Student: The target is the ribonuclease P protein component from Clostridia: MKINVKKYRIRKNTEFRTVYRRGKSFSNLLLVLYIYKNGKELNRCGISVSKKVGNSVIRGRVKRLISESYRLNNEILKTGYDLVFIARNPSNSKNYKEIESALTKLLKKAGLINNEKNTYTGYKML

The starting nanobody is: QVQLVESGGGLVQAGGSLRLSCAASGRTYDLLEMGWFRQAQGKEREFVATILPLIGFTYYTNSVKGRFTISRDDATNTVYLQMNSLKPEDTAIYYCAAAGSDLGVLLYDPSYYNYWGQGTQVTVSS

This is the structural model for those sequences.
């Protein structure tokens, strides 16, 4: 279990800028995902919710939904990436399941799902 | 299916200013990057500035930092390039460019932009 959450977060402006400048982008109607291969043995996650998405309460809710969705799904991901999720305006009215679906579809589209971790349990018990 | 139209070019004395505009129309929701390139006579097209509209991130080539400012008006889907302290070396055709998702993010590489305008001439007299 990783206790130091700071090492799994992108917090500095320069770290976000590197991902934006040199990474790859993937999008759907709700989210944009930038990824950058970071050369480390871990993933780091950043979240950006612009003022256009809503007021501070709405932005805080959207950020929490994205953060929780990432936290619950990060164990099946390939490692070595900095990931930045950006909320698009329609996210302001979506529930957790809608955000999680959009987020996991982007992770799959980006090729970040670790099939070996996903397949060791066989069918996802679903 | 995006069209880009530049305007605002012209003849100006060294030290002067111009403001270029790029109006985007069509399926602009999918655009993740918008920017400016320029091509002087006899030279290759070179990067000038870019903006990531969803987050407001801006990036400039070194020779224009501090003199040029890129910005966007979301209401009109228009990107601007404010060019101050113009030099004869800034003389070129200026092209607006844009890109959607699923491309690499090398903001200074024209091959990573899939929509282009027709260009607007900027001439700076000494």
């Amino acid at each position: 279990m990783k206790i130091n959450v700071k090492k799994y977060r992108i917090r500095k402006n320069t770290e976000f800028r590197t991902v934006y400048r040199r990474g790859k982008s993937f999008s759907n109607l709700l989210l944009v995902l930038y990824i950058y291969k970071n050369g480390k043995e871990l993933n780091r996650c950043g979240i950006s919710v612009s003022k256009k998405v809503g007021n501070s309460v709405i932005r805080g809710r959207v950020k929490r939904l994205i953060s929780e969705s990432y936290r619950l799904n990060n164990e099946i991901l390939k490692t070595g990436y900095d990931l930045v999720f950006i909320a698009r305006n329609p996210s302001n009215s979506k529930n957790y399941k809608e955000i999680e679906s959009a987020l996991t579809k982007l992770l799959k589209k980006a090729g970040l799902i670790n099939n070996e971790k996903n397949t060791y349990t066989g069918y996802k018990m679903l | 299916q995006v069209q880009l139209v530049e305007s605002g070019g012209g003849l100006v004395q060294a030290g002067g200013s111009l403001r270029l505009s790029c109006a985007a129309s069509g399926r602009t929701y999918d655009l993740l990057e918008m920017g400016w390139f320029r091509q002087a006579q006899g030279k290759e097209r070179e990067f000038v500035a870019t903006i990531l509209p969803l987050i407001g991130f801006t990036y400039y080539t070194n020779s224009v930092k501090g003199r040029f400012t890129i910005s966007r008006d979301d209401a009109t889907n228009t990107v601007y390039l404010q060019m101050n302290s113009l030099k004869p070396e800034d003389t070129a055709i200026y092209y607006c460019a844009a890109a959607g998702s699923d491309l690499g993010v090398l903001l200074y590489d024209p091959s990573y932009y899939n929509y282009w305008g027709q260009g607007t001439q900027v001439t700076v007299s000494s």

Tutor: All structures and binding effects here are computed predictions, not measurements.

Student: Numbering each chain sequentially, what does the nanobody mutation Y59K do in the first trial?

Tutor: It ranks far lower than the start. Y59, in CDR2, lies against target R21, and with lysine no reliable pose emerges. Replacing a ring with a positive charge beside an arginine is plausibly unfavorable.

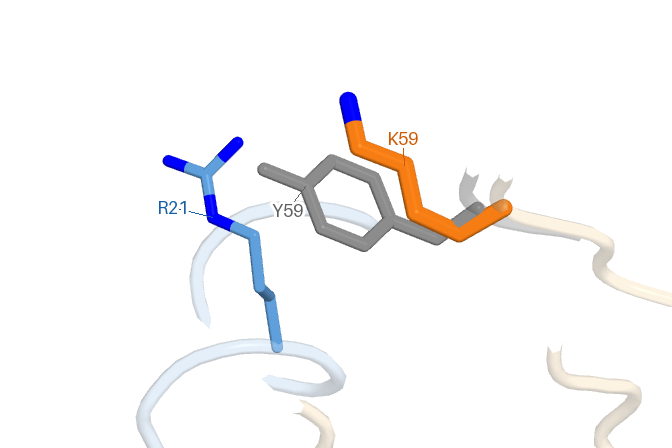
Y59K beside target R21, with the old side chain gray, the new one orange and target residues blue. Only one of the repeated predictions is pictured each time, with dashes for its possible hydrogen bonds; some don't hold up in repeat predictions, and the text doesn't count them.

Student: What about L32I/I55F?

Tutor: The calculation strongly disfavors it. L32 in CDR1 touches target V32, while I55 in CDR2 rests on target Y20 and I86. These hydrophobic contacts may be sensitive to shape, but the variant has no dependable pose, and neither mutation can be singled out.

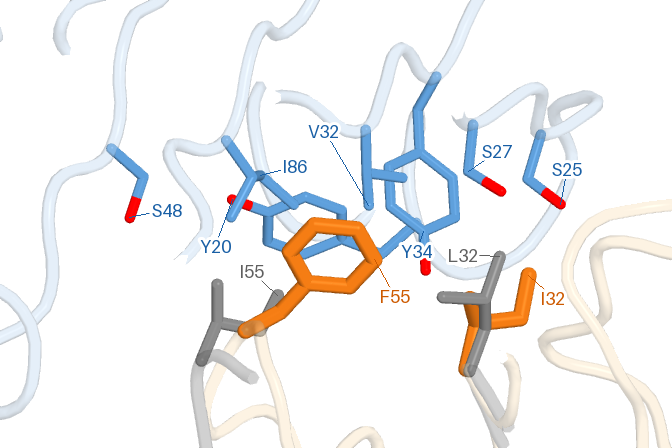
L32I/I55F overlaid on the earlier pose, with target residues including Y20, V32 and I86.

Student: And V105G, in CDR3?

Tutor: It ranks far higher and becomes the current lead. V105 sits against target G23 and shares a backbone hydrogen bond with it. Glycine only grazes target R21 through G23, but binder L107 gains a backbone hydrogen bond with R21. Removing the side chain may let the loop settle more comfortably.

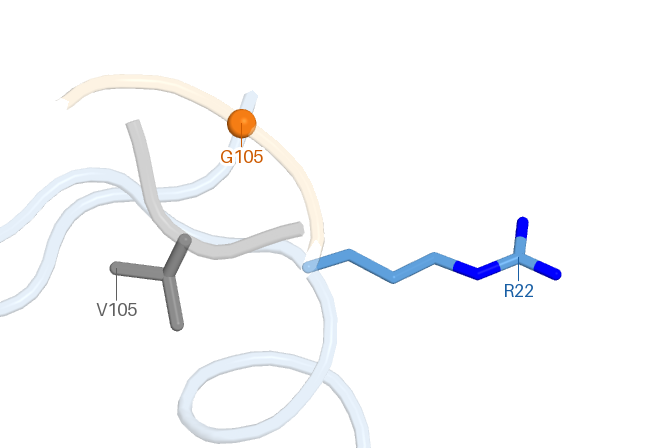
V105G near target R22, with the old binder overlaid on the new pose.

Student: How does I55L/G105I compare with that lead?

Tutor: It ranks much lower, without a trustworthy pose. Leucine reshapes the side chain facing target Y20 and I86, and isoleucine puts branching back at binder position 105. The latter fits the advantage of glycine over valine, though either mutation could be responsible.

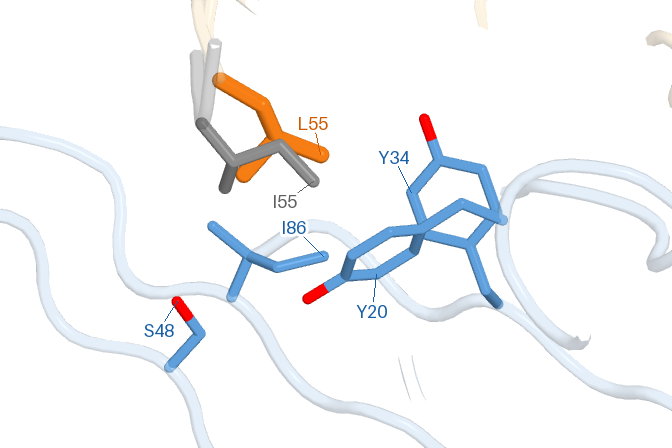
I55L with target Y20, Y34, S48 and I86.

Student: What happens with G100H/L103Y?

Tutor: This pair is heavily disfavored. Both original CDR3 residues brush target S25, and neither larger replacement holds a steady contact. Binder L107 picks up target Y20, but binder Y29 loses its hydrogen bond to the target's L29 backbone and its packing against R88. The added bulk may disturb the fit beyond CDR3.

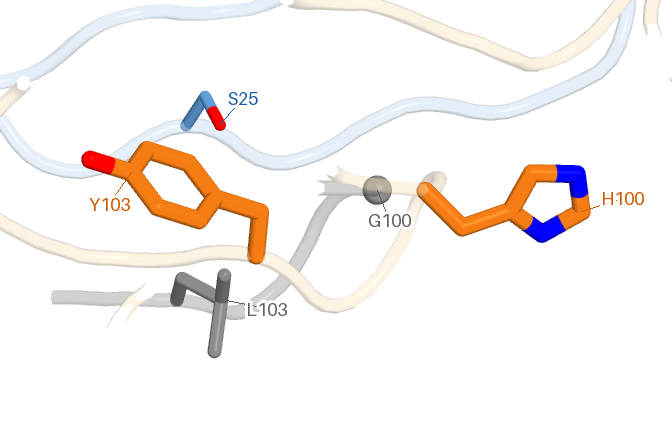
G100H/L103Y near target S25.

Student: And Y29L/L103R?

Tutor: It ranks far below the current lead. In CDR1, Y29 packs against and hydrogen-bonds to target L29 and R88, whereas leucine finds no lasting contact. Binder R103 makes a backbone hydrogen bond with target S27, but the pose shifts and binder L32 leaves target V32. Losing tyrosine is a plausible cause, although this trial cannot isolate it.

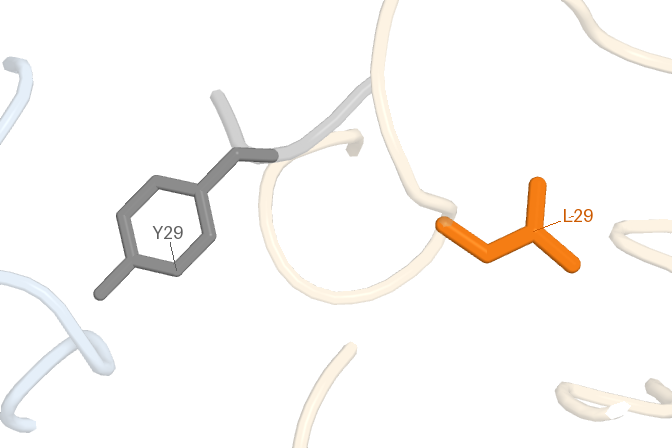
Y29L, with the old binder overlaid on the new pose.

Student: What does L106Y do in CDR3?

Tutor: It ranks about level, so the lead stays. Leucine touches target R22, and tyrosine extends that contact to G23 and K24. Binder G105 gains a backbone hydrogen bond with target S25, but binder Y29 loses contacts with target L29 and R88. The gains and losses may cancel.

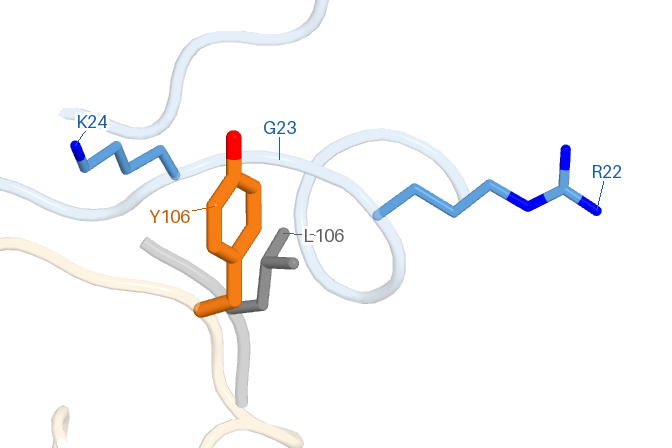
L106Y with target R22, G23 and K24, the old binder overlaid on the new pose.

Student: And L106I?

Tutor: The calculation neither favors nor disfavors it, and it is not kept. Isoleucine only skims target R21 through G23, while binder L107 gains packing on target Y20. Leucine's snugger contact with R22 apparently contributes little.

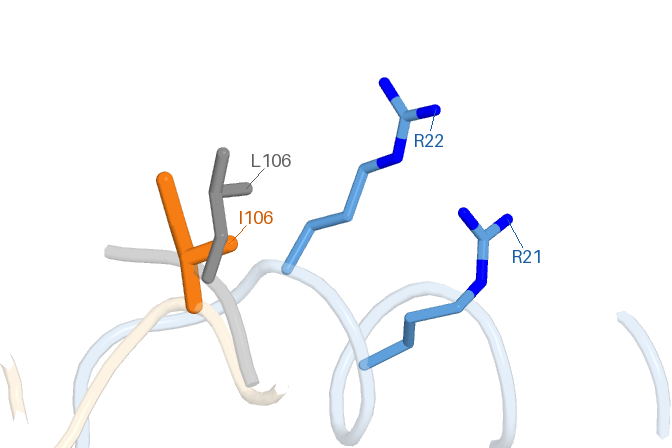
L106I beside target R21 and R22.

Student: How does F57I/L103F fare?

Tutor: It ranks far lower, and no convincing pose is found. The F57 ring in CDR2 lies against target R17 and Y20, while L103 hardly reaches target K24 and S25. Losing a flat aromatic face could hurt, as could adding one at 103.

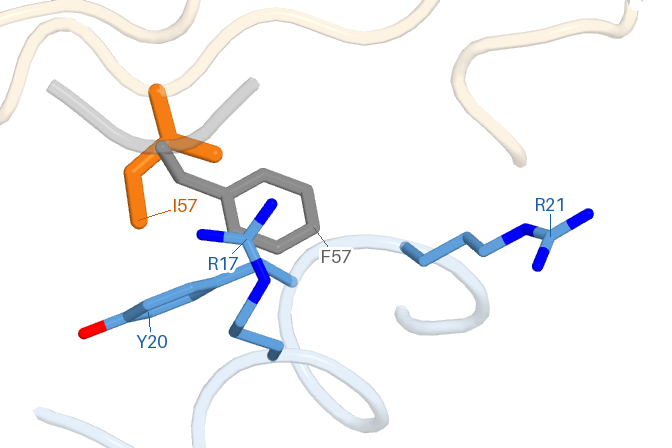
F57I with target R17, Y20 and R21.

Student: What about P53T/L107I?

Tutor: It is favored and becomes the current lead. Like proline, T53 in CDR2 only brushes target K52, and I107 keeps leucine's packing and backbone hydrogen bond with target R21. The differences lie elsewhere: binder T58 and Y59 gain contacts with target R17, and framework D74 packs against K52, though binder L52 loses target Y34. A subtle loop adjustment may explain this, but neither mutation earns the credit alone.

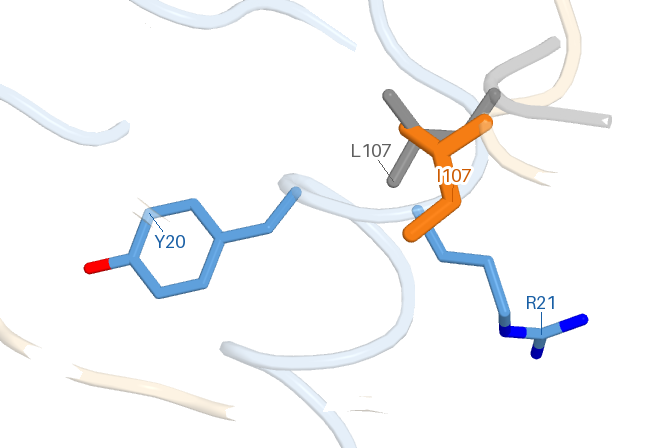
L107I beside target Y20 and R21.

Student: And Y29I by itself?

Tutor: The calculation disfavors it by a wide margin, giving no reliable pose. Isoleucine has neither the ring nor the hydroxyl that tyrosine presents to target L29 and R88. This single mutation suggests that Y29 is an anchor, consistent with the earlier leucine variant.

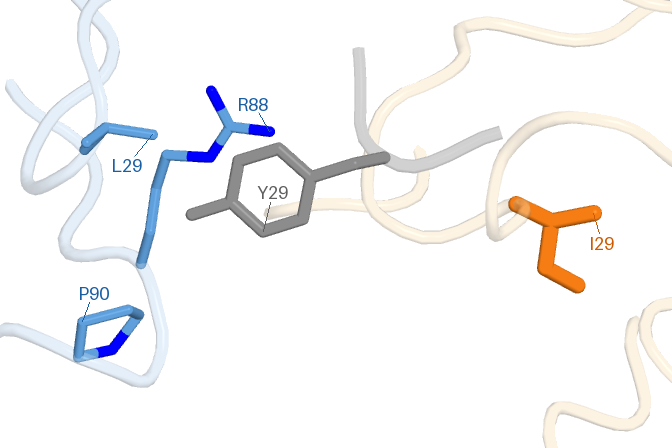
Y29I overlaid on the earlier pose, with target L29, R88 and P90.

Student: What does L106E do?

Tutor: It ranks far higher and is carried forward as the current lead. Where leucine simply touches target R22, glutamate packs against R21 and forms salt bridges with R21 and R22. Binder L54 also gains target R88, while binder S101 trades its hydrogen bond to target S27 for packing. Since tyrosine and isoleucine make little difference here, complementary charge is the likely benefit.

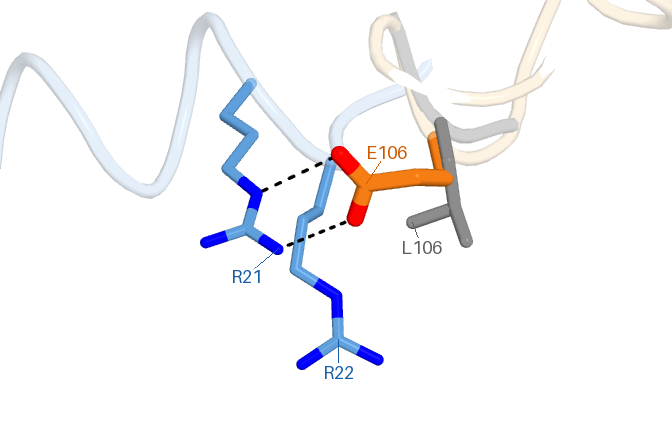
L106E with target R21 and R22.

Student: How about Y59R/S101I?

Tutor: It ranks lower. Y59 packs on target R17 and R21 and hydrogen-bonds to the R17 backbone, whereas arginine bonds to target Y34 and the Y20 backbone. In CDR3, S101 nestles against target F26 and S27, but isoleucine makes only glancing contacts. The pose shifts, and binder Y29 loses its hold on target L29. As with Y59K, positive charge may suit this spot poorly, though S101I could also contribute.

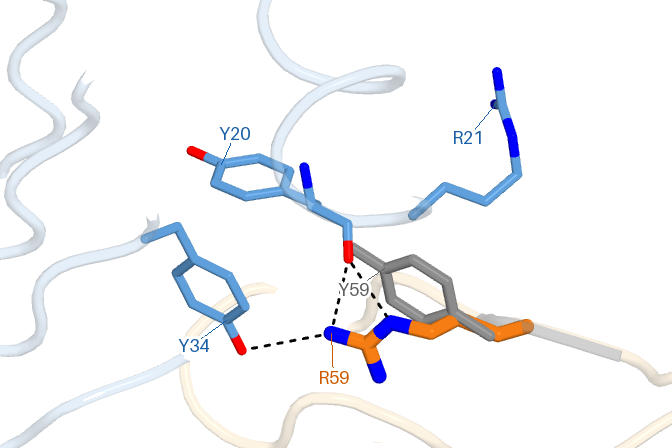
Y59R with target Y20, R21 and Y34, the old binder overlaid on the new pose.

Student: And L103M?

Tutor: Its rank is essentially unchanged, so the lead keeps leucine. Both residues hydrogen-bond to target S25 through the backbone, which may explain the tolerance. Binder Y29 and S101 gain hydrogen bonds to target R88 and S27 respectively, while binder D102 loses its salt bridge with target K109.

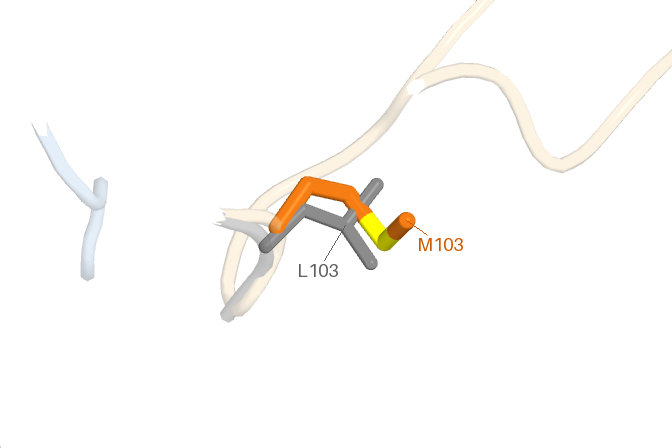
A close-up of L103M.

Student: What happens with I107Y?

Tutor: It is strongly disfavored. Tyrosine still touches target R21 but lacks isoleucine's backbone hydrogen bond to it. Binder E106 loses its salt bridge with R21, and binder Y108 loses its packing there. The larger ring probably unsettles this stretch of CDR3.

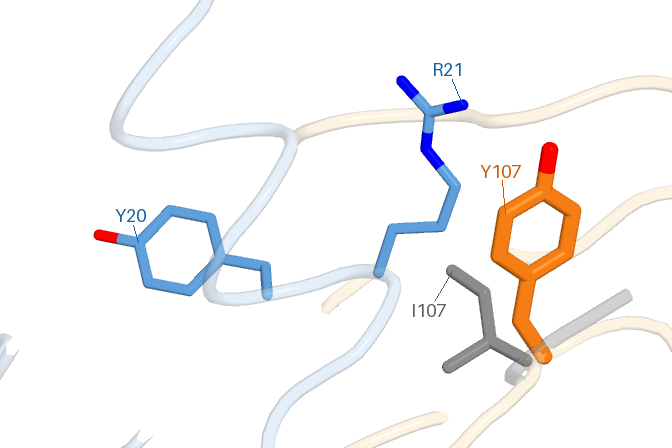
I107Y beside target Y20 and R21.

Student: And L52Y/I107E?

Tutor: It ranks far lower. Y52 in CDR2 keeps leucine's packing on target Y20 and adds a hydrogen bond to its backbone. E107 forms a salt bridge with target R21 but gives up isoleucine's packing and backbone bond, and binder E33 loses its hydrogen bond to target Y34. Either mutation may be at fault, but new polar contacts do not guarantee a higher rank.

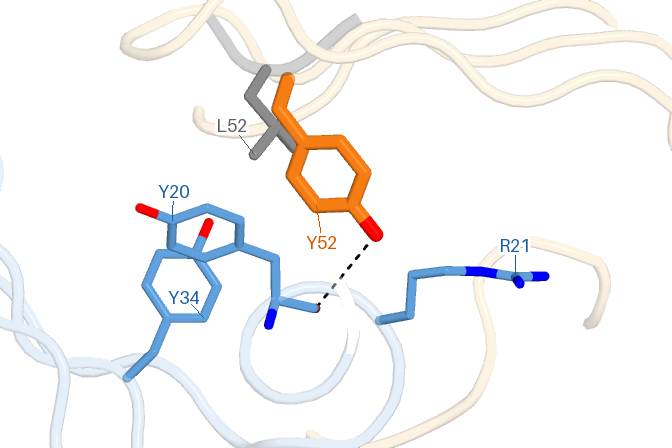
L52Y with target Y20, R21 and Y34.

Student: Which design is best overall?

Tutor: The one carrying P53T/V105G/L106E/L107I, which ranks far higher than the start and has a confidently predicted interface. Its sequence is: QVQLVESGGGLVQAGGSLRLSCAASGRTYDLLEMGWFRQAQGKEREFVATILTLIGFTYYTNSVKGRFTISRDDATNTVYLQMNSLKPEDTAIYYCAAAGSDLGGEIYDPSYYNYWGQGTQVTVSS

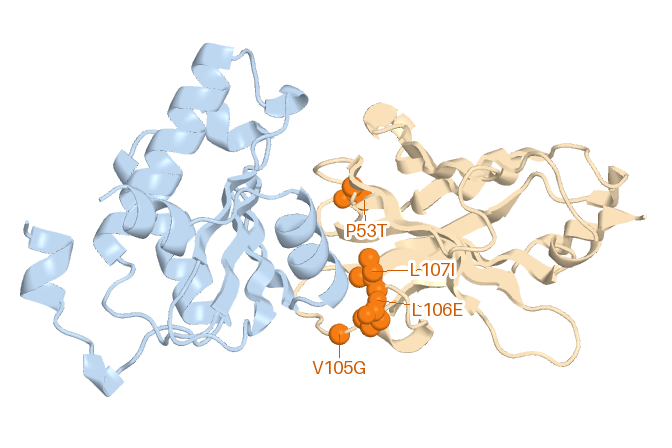
The final complex, with the target pale blue, the binder pale orange and side chains that differ from the start as orange spheres.

Student: So what does this target want from a binder?

Tutor: The predictions favor aromatic and hydrophobic packing alongside well-placed acidic residues. On the binder, they favor tyrosine at 29 against target L29 and R88, and tyrosine at 59 against target R17 and R21. Binder L32, L52, L54, I55 and F57 cover the patch around target Y20, V32 and I86, though the evidence for keeping them comes only from contacts and paired mutations.

In CDR3, the predictions favor glycine at 105, glutamate at 106 facing target R21 and R22, and isoleucine or leucine at 107, preserving the backbone bond to R21. Binder D102 and L103 hold target S25 through their backbones, and binder D30, D74 and D102 pair with target R88, K52 and K109 respectively.

The calculation argues against aliphatic replacements at 29, positive charge at 59, branching at 105 and tyrosine at 107. Less certainly, it disfavors glutamate at 107 and aromatics or arginine at 103. Negative charge is favored where it adds to the fit while leaving the neighboring backbone bonds intact.